Redesigning a minibinder against a carrier domain from Planctomycetales

The target is a carrier domain-containing protein from Planctomycetales; the sequence shown may be one domain of it. Carrier domains typically hold their cargo on a phosphopantetheine arm attached to a conserved serine.

Target sequence: MDSIEEQLQAMLEEKFGTRPELIDSLALIGVDSVGMAELTLDLESQFGISVDEEVVDVDTVAELAEYIRSRQPKN

The site on the target combines two kinds of surface. One part runs from the loop at Val31 and Asp32 into the helix holding Ser33, Val34, Met36, Ala37 and Leu41, and is largely apolar around Ser33. The other, from Val51 to Asp59 with Glu63 nearby, is rich in acid: Asp52, Glu53, Glu54, Asp57 and Asp59 sit among valines.

The binder is a 90-residue helical minibinder.

Starting binder sequence: SEIDREIRDIIRDLRERRDAFRGLPRLYRDLERILYGLRRAYRRRDRDRFRYYARRLWDLKRFVKGQSRPIRVAYLKLLRLIRDIARFFQ

The predicted pose of the binder on its target:
Amino acid sequence: MDSIEEQLQAMLEEKFGTRPELIDSLALIGVDSVGMAELTLDLESQFGISVDEEVVDVDTVAELAEYIRSRQPKN
Amino acid sequence: SEIDREIRDIIRDLRERRDAFRGLPRLYRDLERILYGLRRAYRRRDRDRFRYYARRLWDLKRFVKGQSRPIRVAYLKLLRLIRDIARFFQ
Repeated sequence: MDSIEEQLQAMLEEKFGTRPELIDSLALIGVDSVGMAELTLDLESQFGISVDEEVVDVDTVAELAEYIRSRQPKN
Repeated sequence: SEIDREIRDIIRDLRERRDAFRGLPRLYRDLERILYGLRRAYRRRDRDRFRYYARRLWDLKRFVKGQSRPIRVAYLKLLRLIRDIARFFQ
């Protein structure tokens, strides 16, 4: 069973061409507003979350993983 | 259309939340300019103009980070509009 981090890294590799490290900036791996907008749908679908305005404060892959973890339904 | 309604709702919401931008008039103007730019791009089916304003919104992210909830909500609504227009252009 893959961690949130591993699933996210695989998703980002598929969308942007290379597997990022957790410390990598989303902007530096090629995420822009179109990419982020499409990514939010994929995050909602894959992780069962509803993206809210706090996602605006996320800059890195690790921060995105922690954001996802905080939004996942419990039990 | 649903996108036209979404645009009208965001226009209304941005104007109603203008007081939240009291110390940030340039940020308000930039978000408003992007909103109307996205509307024009959508109505004219202009993919280049769409990409230009989508990039402009991304460039503003650093100025929205850490701001009040109404400002961050406005940003997210524009991000969602970009998503919906991008899917329409598919």

Its helices 3 and 4, and the loop between them, face the target. On helix 3, binder Phe50 and Trp58 cover the region around target Ser33. In the loop, binder Lys65 pairs with target Asp59. On helix 4, binder Arg69 and Arg72 meet target Glu53 and Asp57, while Leu79 and Ile82 lie against the Ser33 helix. Every structure and every binding outcome below is calculated, and none has been measured at the bench.

1. Upon p.Arg72His/p.Tyr75Ser/p.Leu76Trp, the complex with the target is predicted to form more readily, and this variant becomes the incumbent. All three positions are on helix 4. Arg72 forms a salt bridge with target Asp57; His72 instead hydrogen-bonds to Glu54 and Asp57 and also touches Val56. Ser75 keeps the contact with Val56 that Tyr75 had. Leu76 reaches only Asp52 and Glu53, whereas Trp76 spreads over Thr40, Val51, Val55 and Val56 as well. The large aromatic surface of Trp76 probably helps, though the three mutations are not separated.

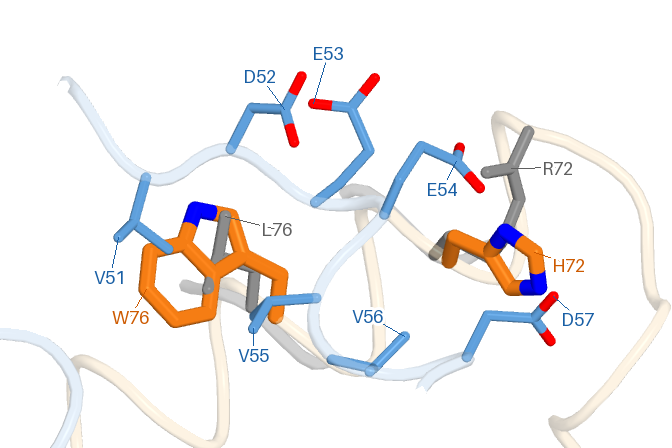
Close-up of p.Leu76Trp and p.Arg72His, with the old side chains gray, the new ones orange and target residues, including Glu53, Val56 and Asp57, blue. Throughout, dashed lines are the polar contacts of just the one model drawn; the text goes by what most predictions agree on, which may be fewer bonds.

2. The p.Ala54Thr/p.Arg69Ile/p.Arg87Leu variant is scored against the incumbent, and its predicted binding is judged far worse. The incumbent stays. Before the change, the backbone of binder Ala54 hydrogen-bonds to target Ser33, Arg69 forms a salt bridge with Glu53, and Arg87 only grazes Leu41. The variant yields no trustworthy arrangement, so its new contacts cannot be described. Losing the positive charge of Arg69 opposite an acid is a plausible cost, but the blame cannot be divided among the three.

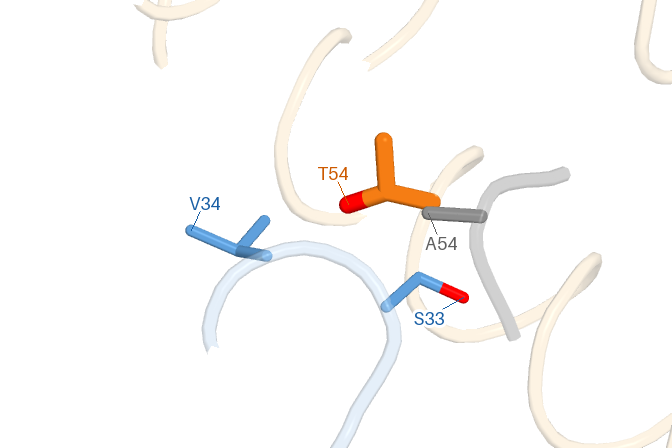
Close-up of p.Ala54Thr beside target Ser33 and Val34.

3. p.Ile82Leu is predicted to weaken binding, and the incumbent is retained. Binder Ile82, on helix 4, lies against target Ser33 and Val34. Leu82 keeps only a marginal touch on Ser33, and Ser75 also lets go of Val56. The lost apolar contact with Val34 probably accounts for some of the decline, even though leucine is as greasy as isoleucine.

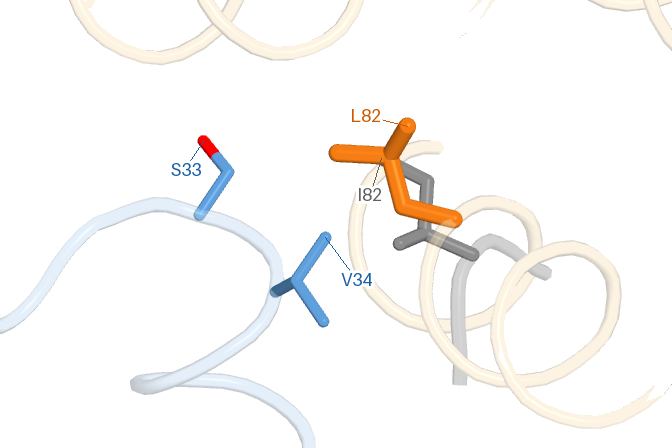
Close-up of p.Ile82Leu beside target Ser33 and Val34.

4. Carrying p.Arg51Tyr/p.Trp58Gln, the binder is predicted to form a stronger interaction with the target than the incumbent does, and it takes over that role. Both positions are on helix 3. Arg51 has no steady partner on the target, while Tyr51 rests against Val34. Trp58 covers Ala27, Val31, Asp32, Ser33 and Met36; Gln58 gives up most of that surface, keeping Asp32 and adding side-chain hydrogen bonds to Ser33. The polar side chain may suit the polar Ser33, but the trial does not show which mutation brings the gain.

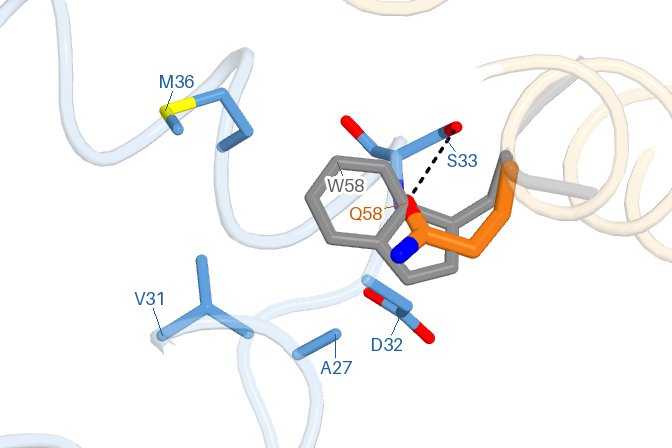
Close-up of p.Trp58Gln, with target Ala27, Val31, Asp32, Ser33 and Met36.

5. Upon p.Gln58Met/p.Lys65Leu, the complex is predicted to form far less readily, so the incumbent is unchanged. Binder Gln58 hydrogen-bonds to target Ser33. Lys65, in the loop, hydrogen-bonds to the backbone of Asp57, touches Asp59 and forms a salt bridge with Glu63. No dependable placement emerges for either new residue. Both replacements swap a polar or charged side chain for an apolar one, which probably forfeits these interactions; their separate shares remain unknown.

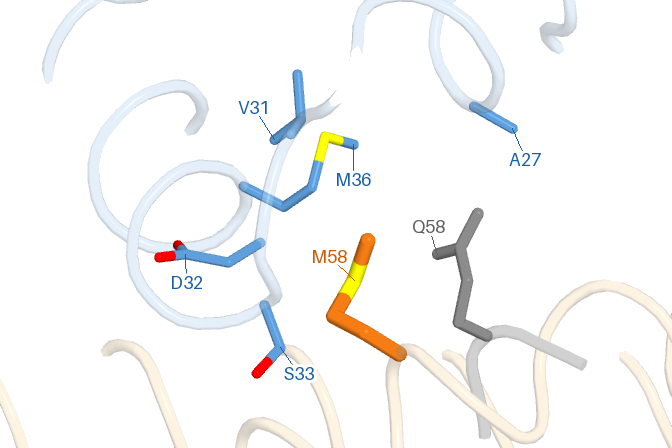
Close-up of p.Gln58Met, with target Ala27, Val31, Asp32, Ser33 and Met36.

6. The p.Leu57Tyr variant is scored against the incumbent, and its predicted binding is judged better. It is the new incumbent. On helix 3, binder Leu57 scarcely meets target Ser33, whereas Tyr57 lies firmly against it. There are losses too: the backbone of Gln58 no longer hydrogen-bonds to Ser33, and Lys61 drops its hydrogen bond to the backbone of Val58. The larger aromatic side chain presumably more than repays them.

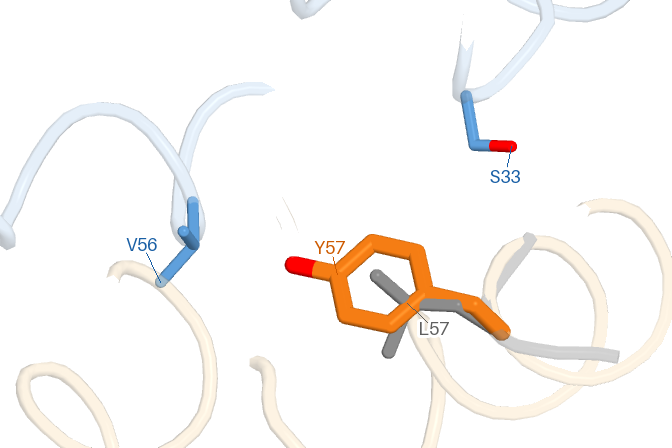
Close-up of p.Leu57Tyr beside target Ser33 and Val56.

7. p.Gln90Lys is predicted to have no real effect on binding, and the incumbent is kept. Residue 90 is at the binder's C-terminal end, where Gln90 hydrogen-bonds to target Glu38. Lys90 replaces that bond with a salt bridge to the same residue. One polar interaction with the acid seems to stand in for the other.

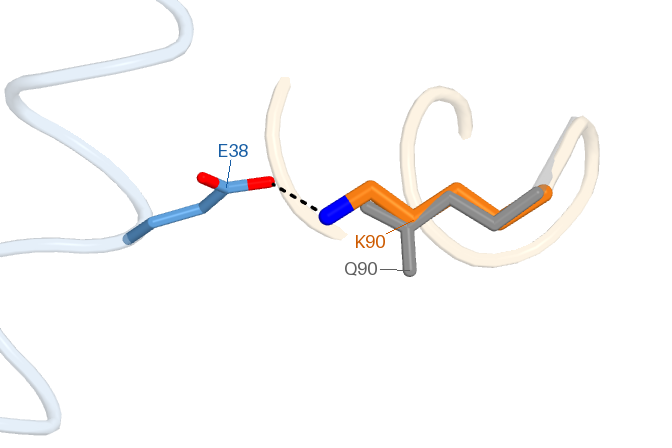
Close-up of p.Gln90Lys beside target Glu38.

8. Carrying p.Lys65Gln, the binder is predicted to form a far weaker interaction with the target than the incumbent does, and the incumbent stands. Lys65 bridges to target Glu63, hydrogen-bonds to the backbone of Asp57 and touches Asp59. Gln65 still meets Asp57 and hydrogen-bonds to the backbone of Val58, but it carries no charge and the salt bridge is gone. Since this mutation is alone, the drop belongs to it, and the missing positive charge is the likely reason.

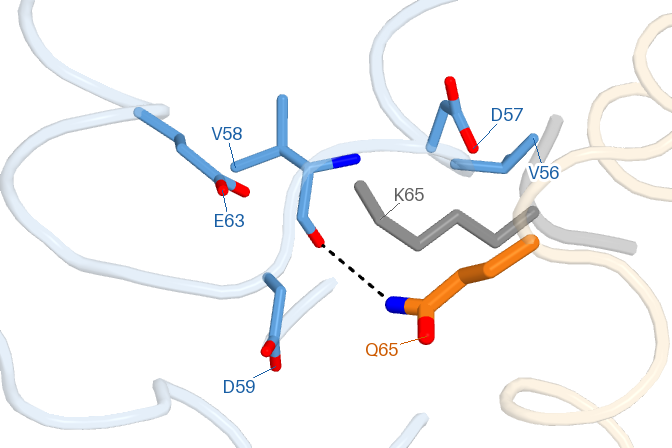
Close-up of p.Lys65Gln, with target Val56, Asp57, Val58, Asp59 and Glu63.

9. Upon p.Lys65Tyr/p.Leu79Phe/p.Ile82Glu, the complex is predicted to form far less readily, and the incumbent remains. Lys65 is the loop residue facing the target's acids, Leu79 lies on target Ser33 and Ala37, and Ile82 lies on Val34. The model of the variant is too uncertain to show what replaces these contacts. Removing a positive charge near acids and placing a negative one beside a valine both look unfavorable, but the trial cannot weigh them individually.

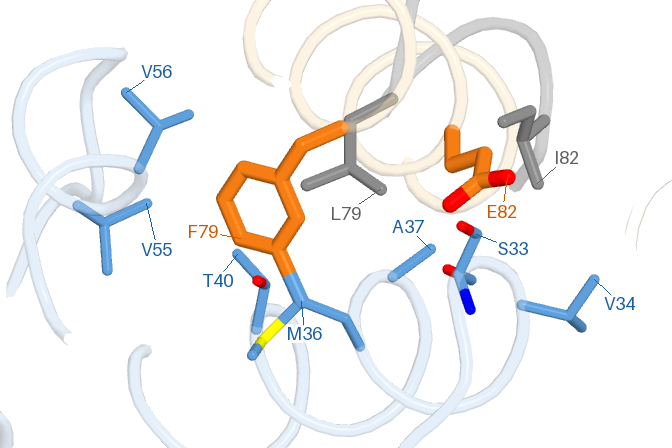
Close-up of p.Leu79Phe and p.Ile82Glu, with target residues including Ser33, Val34, Met36 and Ala37.

10. The p.Tyr57His/p.Gln58Met/p.Ala86Pro variant is scored against the incumbent, and its predicted binding is judged far worse. The incumbent holds. His57 trades Tyr57's broad contact with target Ser33 for a hydrogen bond, and Met58 adds Ala27 to the contact with Asp32. Pro86 loses a slight touch on Val34. Elsewhere, the backbone of Ala54 no longer bonds to Ser33, and Trp76 leaves Thr40 and Val56. Proline commonly disturbs helices, so p.Ala86Pro may contribute, but no single mutation can be held responsible.

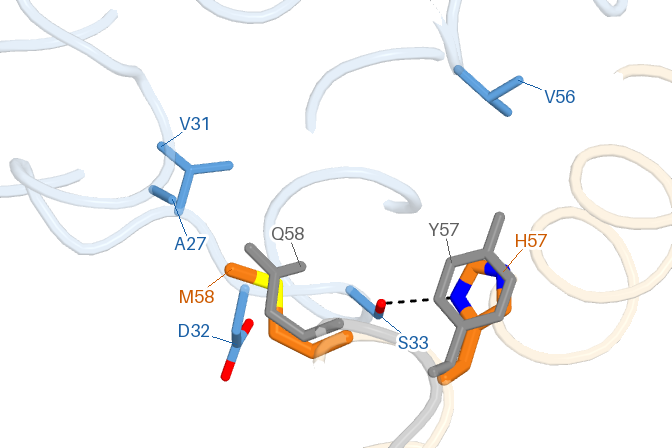
Close-up of p.Gln58Met and p.Tyr57His, with target Ala27, Val31, Asp32, Ser33 and Val56.

11. p.Lys65Gly is predicted to weaken binding greatly, leaving the incumbent in place. Glycine has no side chain to replace the lysine's salt bridge with target Glu63, its hydrogen bond to the backbone of Asp57 or its contact with Asp59. Only a faint touch on Asp57 survives. The loss of charge and reach probably explains the result, which is this mutation's alone.

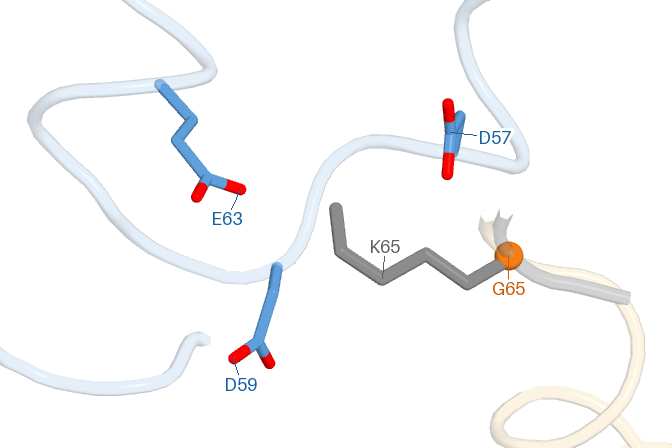
Close-up of p.Lys65Gly beside target Asp57, Asp59 and Glu63.

12. Carrying p.His72Arg, the binder is predicted to form a far weaker interaction with the target than the incumbent does, so the incumbent persists. His72 touches target Glu53, Glu54, Val56 and Asp57 and hydrogen-bonds to Glu54. Arg72 forms salt bridges with Glu54 and Asp57 but no longer touches Glu53, and both Ser75 and Trp76 lose Val56. Positive charge alone is apparently not enough here; the contacts do not fully explain so large a drop.

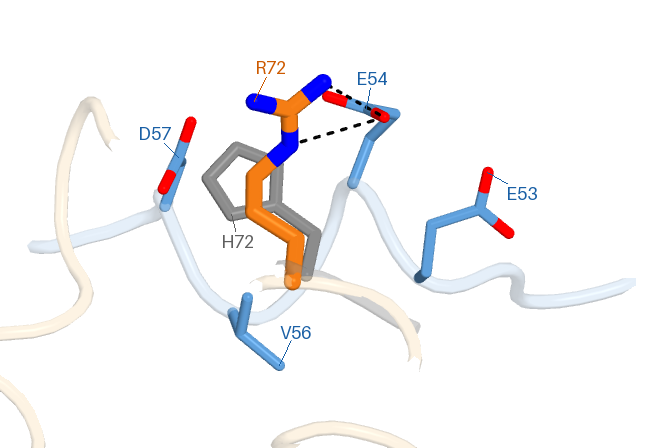
Close-up of p.His72Arg, with target Glu53, Glu54, Val56 and Asp57.

13. Upon p.Ala54Val, the complex is predicted to form less readily, and the incumbent is not replaced. On helix 3, the backbone of Ala54 hydrogen-bonds to target Ser33. Val54 loses that bond and leans on Val34 instead, while Gln58 gains a hydrogen bond to Ser33. The added bulk is probably what costs the backbone bond, and the new apolar contact does not make up for it.

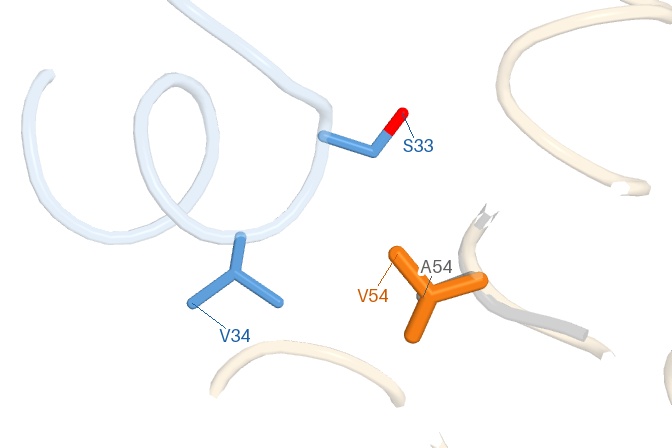
Close-up of p.Ala54Val beside target Ser33 and Val34.

14. The p.Arg40Asp variant is scored against the incumbent, and its predicted binding is judged better. It becomes the incumbent. Residue 40 is on helix 2, and neither Arg40 nor Asp40 has a steady contact with the target. The interface therefore offers no explanation for the gain.

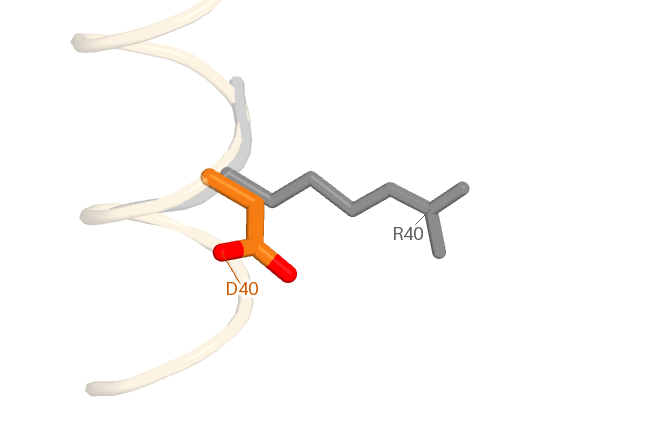
Close-up of p.Arg40Asp, with no target residue close enough to be drawn.

15. p.Tyr51Trp/p.Leu79Val is predicted to weaken binding greatly, and the incumbent stays. Tyr51 rests against target Val34, and Leu79 against Ser33 and Ala37. The variant's own placement is unreliable, so what Trp51 and Val79 do is unknown. Valine is smaller than leucine and may fill less of the space by Ala37, but the trial cannot separate that from the change at residue 51.

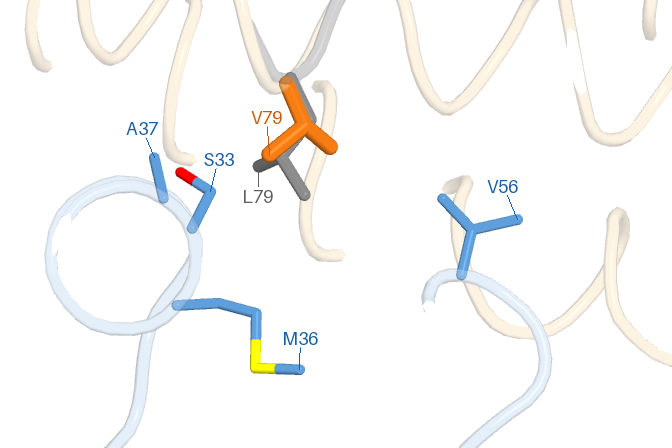
Close-up of p.Leu79Val, laid onto the earlier design's pose, with target Ser33, Met36, Ala37 and Val56.

16. Carrying p.Leu79Lys, the binder is predicted to form a far weaker interaction with the target than the incumbent does, and the incumbent remains. Leu79 sits against target Ser33 and Ala37. No credible position for Lys79 comes out of the model. A charged side chain is a poor substitute for an apolar one beside Ala37, which is the likely reason, and here the mutation acts alone.

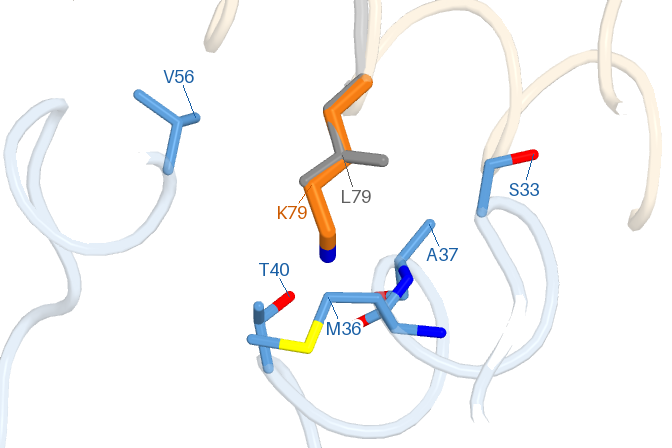
Close-up of p.Leu79Lys, laid onto the earlier design's pose, with target residues including Ser33, Met36, Ala37 and Thr40.

17. Upon p.Lys65Glu/p.Arg83His, the complex is predicted to form far less readily, and the incumbent is untouched. Lys65 now forms salt bridges with both target Asp59 and Glu63, and Arg83 lies along Ala37 and Leu41. The variant's contacts cannot be read with confidence. Glu65 would put negative charge among acids, so repulsion is a likely factor, though the part played by His83 is unresolved.

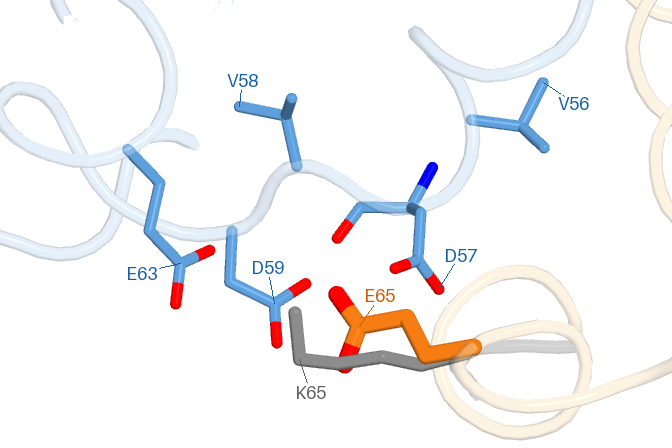
Close-up of p.Lys65Glu, laid onto the earlier design's pose, with target Val56, Asp57, Val58, Asp59 and Glu63.

18. The p.Ile82Tyr variant is scored against the incumbent, and its predicted binding is judged far worse. The incumbent keeps its place. Ile82 touches target Ser33 and Val34; Tyr82 holds on to Ser33 but loses Val34. The larger, partly polar ring seems a poor replacement for isoleucine's compact apolar contact.

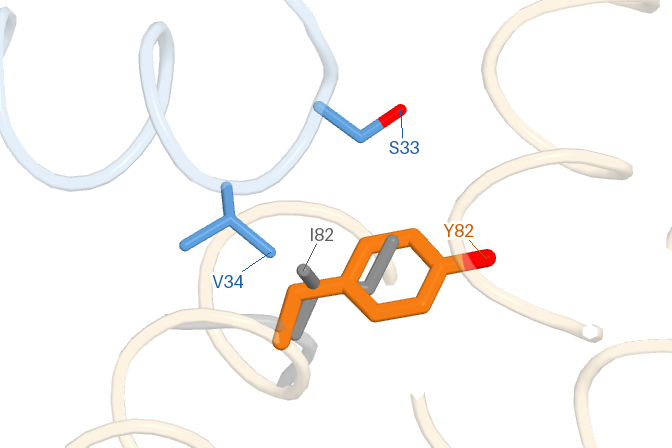
Close-up of p.Ile82Tyr beside target Ser33 and Val34.

The best design overall is the one from trial 14. It carries p.Arg40Asp/p.Arg51Tyr/p.Leu57Tyr/p.Trp58Gln/p.Arg72His/p.Tyr75Ser/p.Leu76Trp and is predicted to bind far better than the starting design.

Final binder sequence: SEIDREIRDIIRDLRERRDAFRGLPRLYRDLERILYGLRDAYRRRDRDRFYYYARRYQDLKRFVKGQSRPIHVASWKLLRLIRDIARFFQ

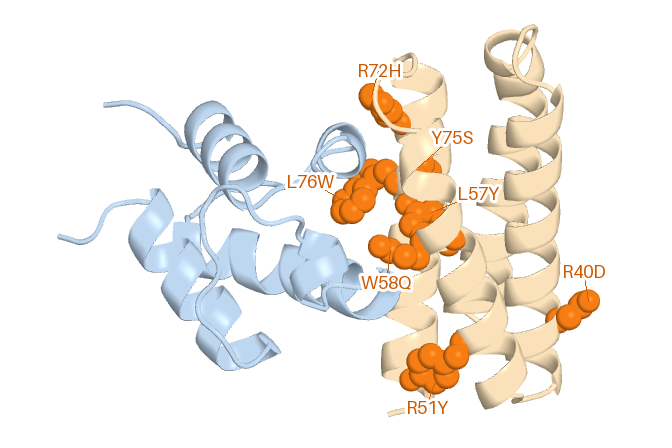
The whole final complex, with the target pale blue, the binder pale orange and the side chains that differ from the start shown as orange spheres.

What this target wants from a binder

The predictions favor a positive charge facing the target's acidic stretch. Lysine at binder position 65 is the clearest case: glutamine or glycine alone is predicted to be far worse, and leucine, tyrosine and glutamate all appear in combinations that fail badly. Arg69, opposite target Glu53, looks worth keeping, though its loss was tried only in company. Charge is not the whole story, because at position 72 histidine is preferred to arginine.

Around target Ser33 and Val34, the predictions favor close-fitting apolar side chains on helix 4. Isoleucine at 82 outperforms leucine and tyrosine, and leucine at 79 far outperforms lysine. On helix 3, position 54 should stay small, since valine is predicted to be worse, while tyrosine at 57 is preferred to leucine. Tyr51 and Gln58 arrive together in a favorable trial, so their separate value is open; methionine at 58 appears only in combinations that do poorly.

Tryptophan at 76 gives broad contact across target Val55, Val56 and their neighbors, but its benefit is not isolated from the mutations made with it. Position 90 accepts glutamine or lysine equally. Aspartate at 40 is favored for reasons the contacts do not reveal. The main things to avoid are losing the positive charge at 65, putting charge at 79, and adding bulk at 54.